# Binder variants against a TetR family regulator

The target is a TetR family transcriptional regulator from Bacillota.

Target sequence: MACRSFYLQNSIPGEEFLVRRASMKRNEKPMKERILEEALQLFSQNGYTGTSMNDIAAKLGVTKAALYKHYKSKQEILDSIVEKASEYGLPEEQQGEDFLSERQVSYDDIKTYTKEQFSYWTSEEFPSCFRRVLTLEQYRDPRMANLYQRYLAKGPVSYMEPIFEQLTKDSQKARQLVLDFYGPIFLLYSIYDGAEEKESVVDILDRHVDSFSQIFQQKATAVK

Starting minibinder sequence: LFNMMNKFEQFMYRQLKRLVEKYAEDPNDKEVQERIRRVMPFMLDWFKENGLSDDDLYDMLDED

Co-folded model of the target and the binder:
């Protein structure tokens, strides 16, 4: 299949669609969504227990009564945040059959996926705040600890393991290779959060992900 | 159709849907443009491999 000229000639793939869709009218964000977003920001800054319904109402410039029209409690807001995060479809622990569909996953696919996942967790407001809330609260709240593991630790590792097994044909080493892949990436979230120059951290991520394919080549040679 | 995707593909589709919305908010955002250059070809290729057209993807992105 030769699609090379199609992509190389366009500055943005699907630009005609993107421009057409961008011309569509926009409605104001529903109040319920505005509440959820402002609450998440406060939770990410001050913690869940450190944020009150009064704080959220004040941030929005509305009365507490107006807030309660949409959410009965701080807990209901948090539940809605978690529900929204699950709609993003982030990887969780999986049976291998889903990734073993008719399409074989390449390492180039893994690179594209991983770079986009890092952008998601760092540069988008909702997911970056959600990651920071989970990170902040994981040692206080068993539910937050479970969600942290699901989205940011054990879950991604468990999801990627059968994919690495397929690529390496080495089931005994696949878990360790996934840990070698993800260990630096998970550290880079913390480095990113503290960095003055965020772009330099993204460059480190890119180099790690791009160079990791050499380990598959080195592993094949070293096993001899 | 979405249910035919594995979790990897579903994530990339959801990312594309959000990036399309972000593009509509600010078409000149260079970071959004660069992420679309990463994600859009992945999804277009998936549709082609499954016997679907580019327009099938665009129709799906327009759904709510």
């Amino acid at each position: 299949m030769a699609c090379r000229s199609f992509y190389l000639q366009n500055s943005i793939p699907g630009e005609e669609f993107l421009v057409r869709r961008a011309s569509m009218k926009r409605n104001e964000k529903p109040m319920k969504e505005r509440i959820l977003e402002e609450a998440l920001q406060l939770f990410s800054q001050n913690g869940y227990t450190g944020t009150s319904m009064n704080d959220i109402a004040a941030k929005l410039g509305v009365t507490k009564a107006a807030l309660y029209k949409h959410y009965k409690s701080k807990q209901e807001i948090l539940d809605s945040i978690v529900e929204k995060a699950s709609e993003y479809g982030l990887p969780e622990e999986q049976q291998g059959e889903d990734f073993l569909s008719e399409r074989q996953v390449s390492y180039d696919d893994i690179k594209t996926y991983t770079k986009e996942q890092f952008s998601y967790w760092t540069s988008e407001e909702f997911p970056s705040c959600f990651r920071r809330v989970l990170t902040l609260e994981q040692y206080r709240d068993p539910r937050m600890a479970n969600l942290y593991q699901r989205y940011l630790a054990k879950g991604p590792v468990s999801y990627m393991e059968p994919i690495f097994e397929q690529l390496t044909k080495d089931s005994q080493k696949a878990r360790q290779l996934v840990l070698d892949f993800y260990g630096p990436i998970f550290l880079l979230y913390s480095i990113y959060d503290g960095a003055e120059e965020k772009e330099s951290v993204v460059d480190i991520l890119d180099r790690h992900v791009d160079s990791f394919s050499q380990i598959f080549q080195q592993k094949a040679t070293a096993v001899k | 159709l979405f249910n035919m995707m594995n979790k990897f593909e579903q994530f990339m589709y959801r990312q594309l849907k959000r990036l399309v919305e972000k593009y509509a908010e600010d078409p000149n955002d260079k970071e959004v443009q660069e992420r679309i250059r990463r994600v859009m070809p992945f999804m277009l290729d998936w549709f082609k491999e499954n016997g679907l057209s580019d327009d099938d993807l665009y129709d799906m992105l327009d759904e709510d």

All structures and effects on binding are computed estimates, untested by experiment.

## Binder helix 1 and the far half of helix 2

E49D, in helix 2, leaves predicted binding about the same. Binder Glu49 forms a salt bridge with target Arg103, which the shorter aspartate hardly reaches. The bridge therefore seems to contribute little, and the starting design remains the parent.

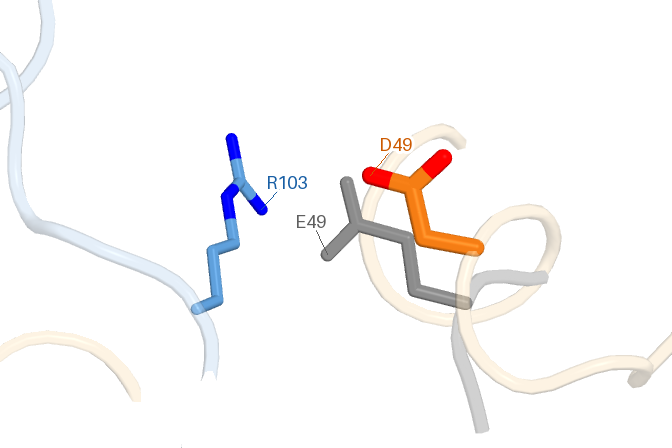
E49D beside target Arg103, with the old side chain in gray, the new one in orange and the target in blue. These views use one predicted model apiece and draw its polar contacts as dashes; the text goes by what most predictions agree on, which may be fewer bonds.

The helix 1 mutant F8M is predicted to bind far more tightly. Like phenylalanine, methionine lies against target Asp109, Tyr113 and Tyr159 and hydrogen-bonds to Tyr159 through its backbone, but it exchanges contact with Ile110 for Val105. A flexible hydrophobic chain may fit this site better than a rigid ring. Binder Gln15 and Arg38 also gain hydrogen bonds to target Glu124 and Ser119, respectively. This mutant becomes the parent.

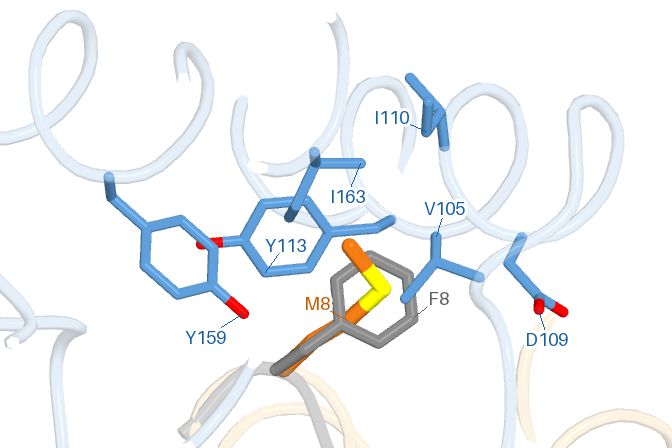
F8M among target Val105, Asp109, Ile110, Tyr113 and Tyr159.

With Q15K and R37N together, the modelled interface deteriorates sharply. Binder Lys15 forms salt bridges with target Glu116 and Glu124, where glutamine made hydrogen bonds, but loses contact with Tyr120. Binder Asn37 touches target Ile12, giving up arginine's contact with Pro13 and its hydrogen bond to the Ser11 backbone. Either change could be responsible, and the added charge pairs do not rescue the mutant.

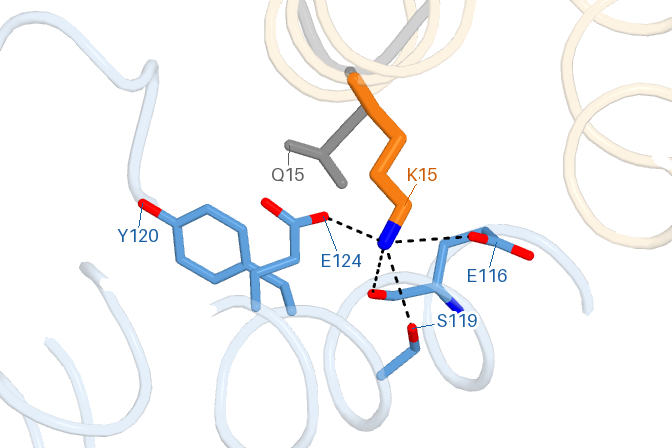
Q15K with target Glu116, Ser119, Tyr120 and Glu124.

M8I is expected to bind about as well as the parent. Isoleucine keeps the contacts with target Val105, Tyr113 and Tyr159, while losing Asp109 and the backbone hydrogen bond. Hydrophobic fit thus appears to matter more here than that bond. The parent retains Met8.

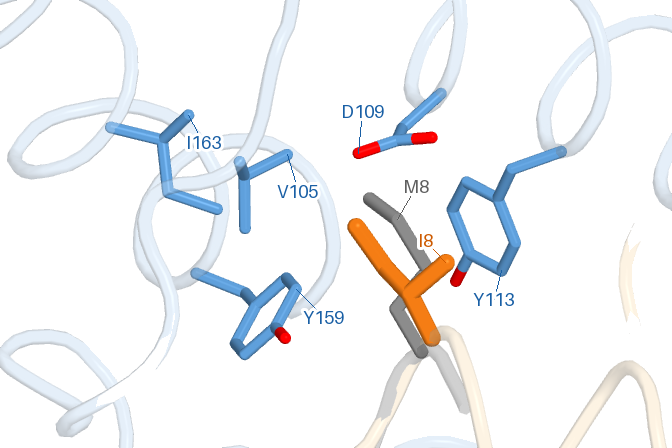
M8I among target Val105, Asp109, Tyr113 and Tyr159.

P41M, in helix 2, makes no appreciable difference to the modelled interaction. Both proline and methionine rest against target Pro13, so the longer side chain finds no new partner. A few contacts rearrange elsewhere, and the change is not kept.

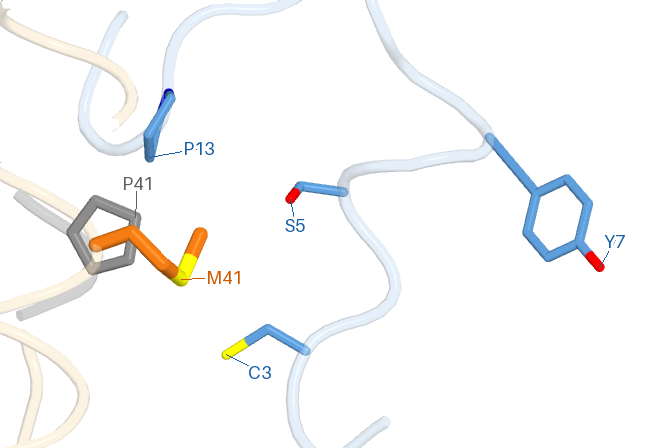
P41M near target Cys3, Ser5, Tyr7 and Pro13.

## Around target Tyr113 and Glu116

The mutant carrying E31R and R38T is a poorer predicted binder. Binder position 31 trades a hydrogen bond with target Ser123 for a salt bridge with Glu199. Binder Thr38 reaches only target Thr112, whereas arginine also lies along Lys115, pairs with Glu116 and hydrogen-bonds to Ser119. Losing this network is a plausible cause, although the two changes are not tested separately.

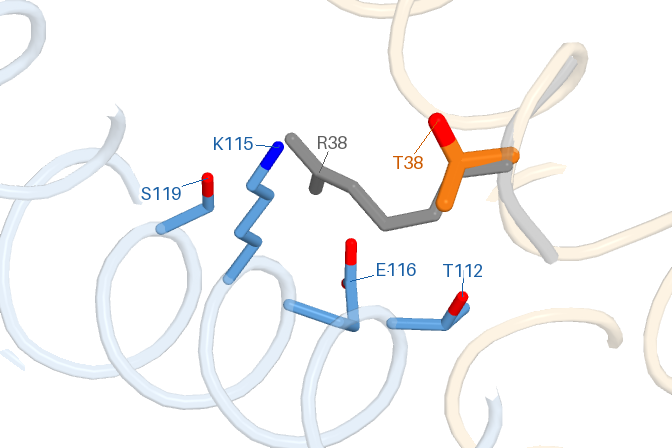
R38T with target Thr112, Lys115, Glu116 and Ser119.

Combining F11S and L19H gives a much weaker predicted binder, for which no reliable bound arrangement emerges. In the parent, Phe11 sits against target Tyr113, Glu116, Gln117 and Tyr120, while binder Leu19 only grazes Glu116. A small polar serine probably cannot fill the space left by the ring, but the histidine may also contribute.

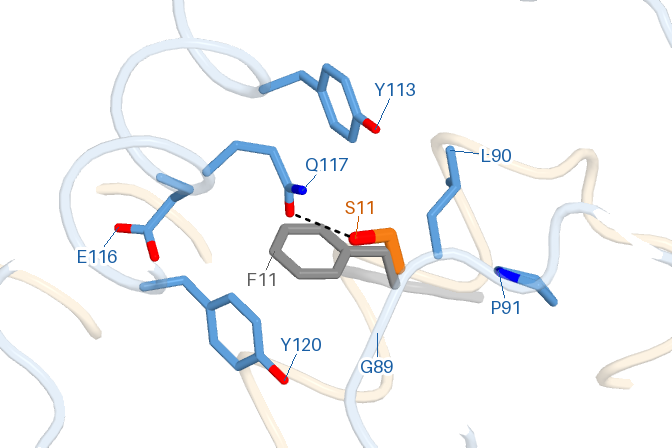
F11S with target residues including Tyr113, Glu116, Gln117 and Tyr120.

M8K is predicted to bind far more weakly. Lysine retains only target Tyr113 among methionine's partners, losing Val105, Asp109 and Tyr159, and neighbouring binder Lys7 also leaves Tyr159. Since methionine and isoleucine both suit this position, the likely problem is placing a charge in a largely hydrophobic site.

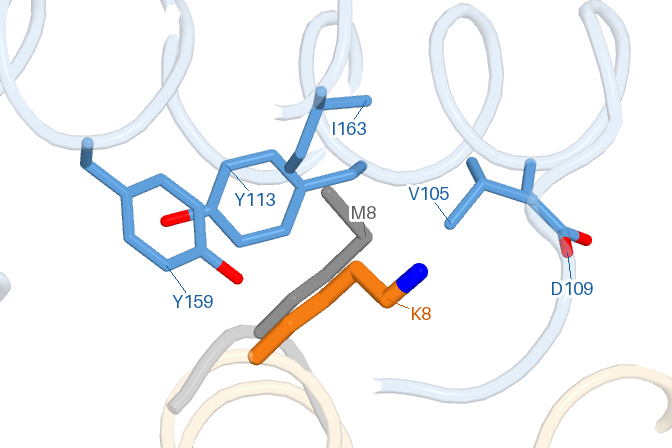
M8K among target Val105, Asp109, Tyr113 and Tyr159.

When R38Q is paired with V39R, the modelled interaction gets much weaker, and the binder cannot be placed on the target with confidence. In the parent, Arg38 and Val39 both touch target Glu116, with the arginine forming a salt bridge. Moving the positive charge one position along the helix turns it in a different direction and may crowd the space valine occupies. Neither change can be blamed alone.

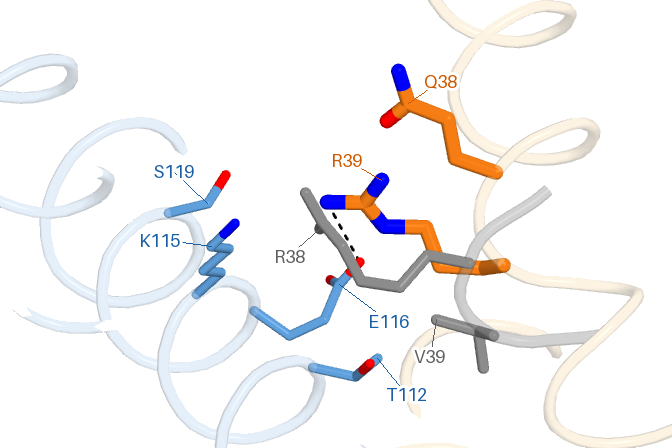
R38Q and V39R with target Thr112, Lys115, Glu116 and Ser119.

## The target's acidic surface

R18M with A24G leaves the modelled interface about as good as before. Binder Arg18 touches target Tyr88 and forms a salt bridge with Glu124, whereas methionine simply rests against Glu124. Glycine at binder position 24 nearly loses alanine's contact with target Ala22. These contacts seem dispensable, unless opposing effects cancel, and the parent stays as it is.

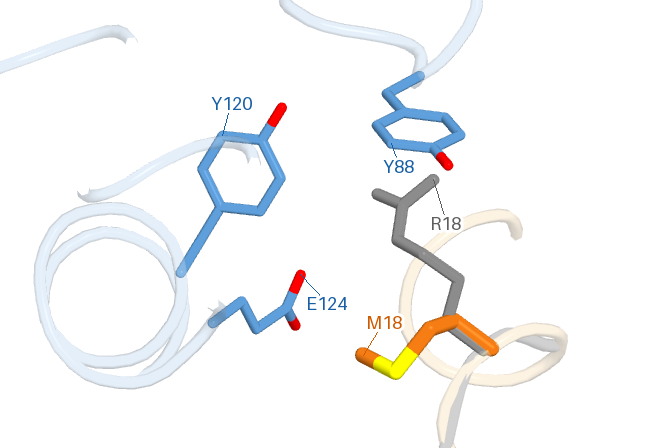
R18M near target Tyr88, Tyr120 and Glu124.

The mutant with M12L and E34K is expected to be a stronger binder. Binder Leu12 covers the same target residues as methionine: Thr112, Tyr113 and Glu116. Binder Glu34 has no consistent partner, but lysine there forms a salt bridge with target Glu199. Better charge complementarity could explain the gain, which comes despite some lost hydrogen bonds elsewhere, though leucine's shape may also help. Both changes pass into the new parent.

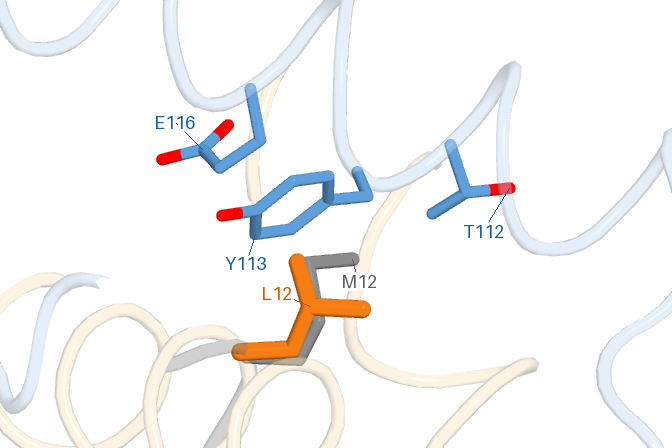
M12L against target Thr112, Tyr113 and Glu116.

R35N makes the modelled interaction far weaker. Binder Arg35 forms salt bridges with target Glu116 and Glu124. The shorter, neutral asparagine touches Glu116 and hydrogen-bonds to target Ser119 but replaces neither bridge. Nearby, binder Arg38 loses its hydrogen bonds to Ser119 and the target Lys115 backbone. Arg35 therefore seems both to balance the acidic patch and to support its neighbour.

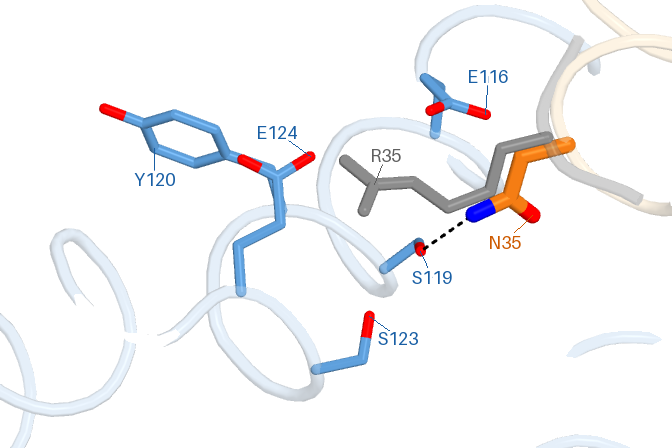
R35N with target Glu116, Ser119, Tyr120, Ser123 and Glu124.

Predicted binding is essentially unchanged by K30P, which is not carried forward. Neither residue makes a lasting contact with the target. The position lies near the beginning of binder helix 2, where proline is generally easier to accommodate than in the middle of a helix.

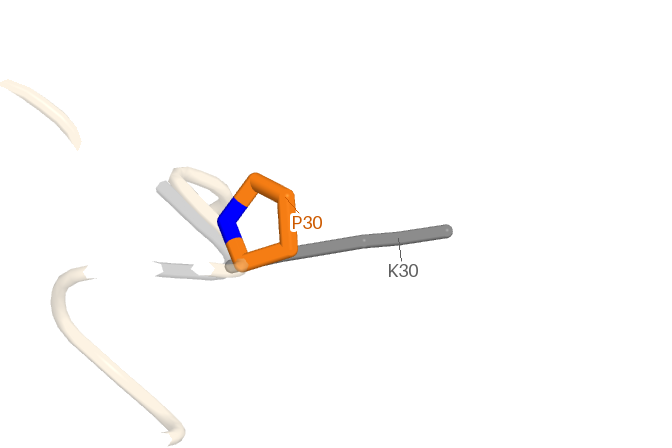
K30P, with no target residue close enough to be drawn.

With R18M and D45K, the modelled interface improves. Binder position 18 shifts its contact from target Tyr88 to Glu124. Binder Lys45 forms a salt bridge with target Asp109, where aspartate had no stable partner. Because R18M brought no gain alongside A24G, the new charge pair is the likelier explanation, but that comparison involves a different parent and does not isolate D45K. This double mutant becomes the parent.

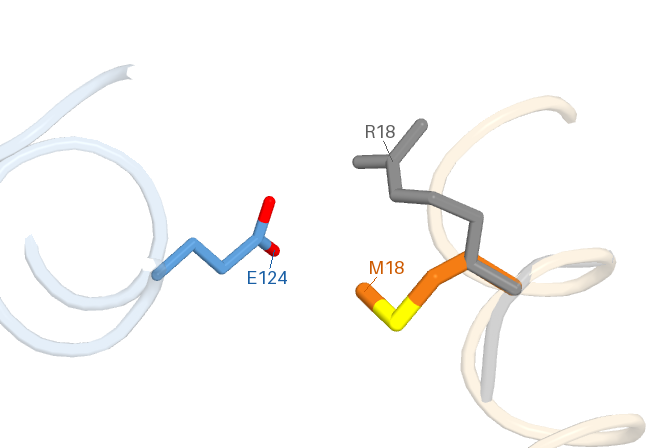
R18M beside target Glu124, with the old binder laid onto the new pose.

## Aromatic positions and the interface margin

F42I, in helix 2, is a far poorer predicted binder. Isoleucine touches target Asp109 and Thr112 just as phenylalanine does, so its direct partners do not explain the result. Elsewhere, binder Leu12 loses target Tyr113, and binder Arg38 loses some contact with target Lys115 and Glu116. The broad ring may support the surrounding packing in a way that a branched side chain cannot.

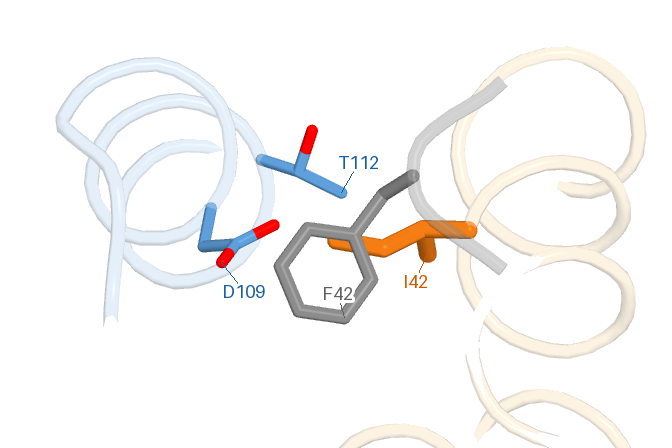
F42I against target Asp109 and Thr112.

The combination of F11Y and M40I is predicted to bind more weakly. Binder Tyr11 keeps target Tyr113 and Gln117 but loses Glu116 and Tyr120, and binder Gln15 loses its hydrogen bonds to target Glu116 and Glu124. Binder position 40 switches from target Cys3 to Pro13. The added hydroxyl may displace the ring and disturb Gln15, although an effect of M40I cannot be excluded.

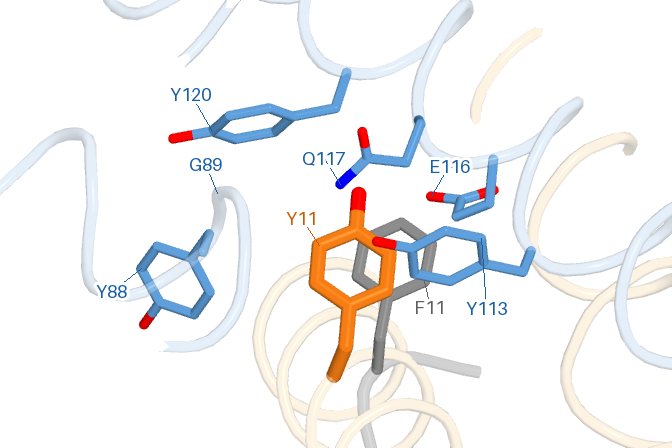
F11Y with target residues including Tyr113, Glu116, Gln117 and Tyr120.

E21Y with N50R is expected to bind much like the parent and is not kept. Binder Tyr21 settles against target Ala22, whereas glutamate only brushes target Arg21. Binder Arg50 replaces a hydrogen bond to target Arg103 with a close approach of like charges. The added packing may offset the repulsion, or both sites may matter little.

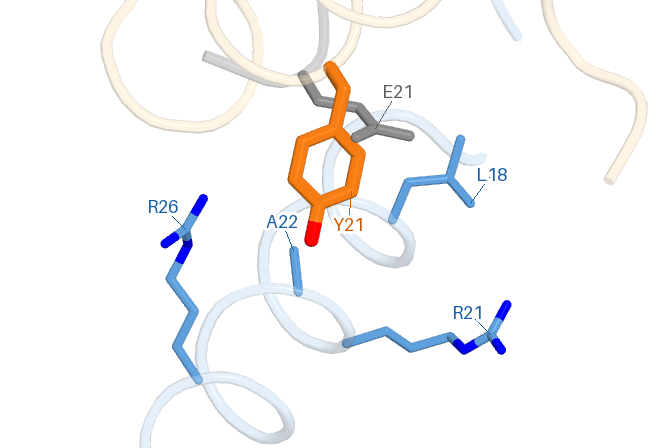
E21Y near target Leu18, Arg21, Ala22 and Arg26.

A24F yields neither a better nor a poorer predicted binder. Alanine scarcely reaches target Val19, while phenylalanine lies against target Tyr7 and Leu18. However, the binder shifts, and its Phe42 loses contact with target Thr112. The extra bulk seems to redistribute contacts without a net benefit, and the parent retains Ala24.

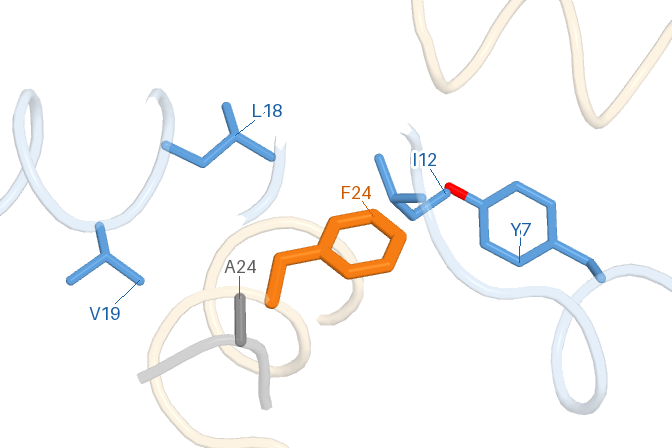
A24F near target Tyr7, Ile12, Leu18 and Val19.

## The complete interface

The best design of the series carries F8M, M12L, R18M, E34K and D45K. It is predicted to bind far more tightly than the starting design, and its interface is modelled with confidence.

Final sequence: LFNMMNKMEQFLYRQLKMLVEKYAEDPNDKEVQKRIRRVMPFMLKWFKENGLSDDDLYDMLDED

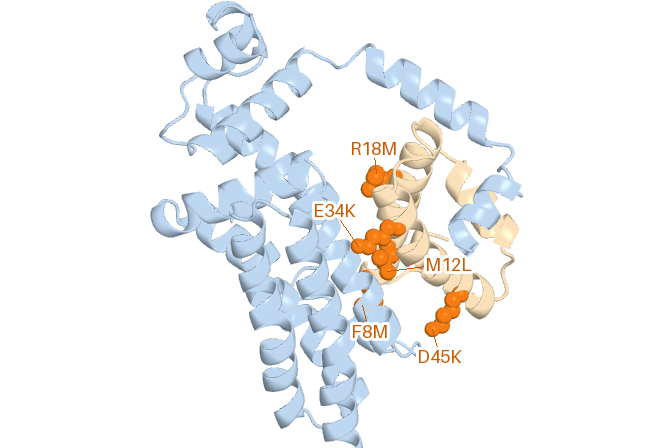
The final complex, with the target in pale blue, the binder in pale orange and side chains that differ from the start as orange spheres.

The predictions favor a hydrophobic face on binder helix 1, set against target Tyr113 and its neighbours. Position 8 suits a nonaromatic hydrophobic residue, methionine or isoleucine, that reaches target Val105 and Tyr159. Phenylalanine and lysine both fare much worse there. Binder Phe11 and Leu12 complete this face, although the evidence for each comes from double mutants. On helix 2, position 42 strongly prefers phenylalanine to isoleucine.

Around this core, the models favor long, positively charged side chains on helix 2 facing the target's acidic residues. Binder Arg35, which bridges target Glu116 and Glu124, has the clearest support. Paired changes also support binder Arg38 near target Glu116, binder Lys34 near target Glu199 and binder Lys45 near target Asp109.

Placement appears to matter more than net charge, since the mutants containing Q15K or V39R are much weaker predicted binders. The results argue for keeping binder Gln15 and Val39, and against shortening Arg35 or Arg38 or making position 11 more polar. The changes tried at binder positions 21, 24, 30, 41, 49 and 50 offer no clear predicted benefit.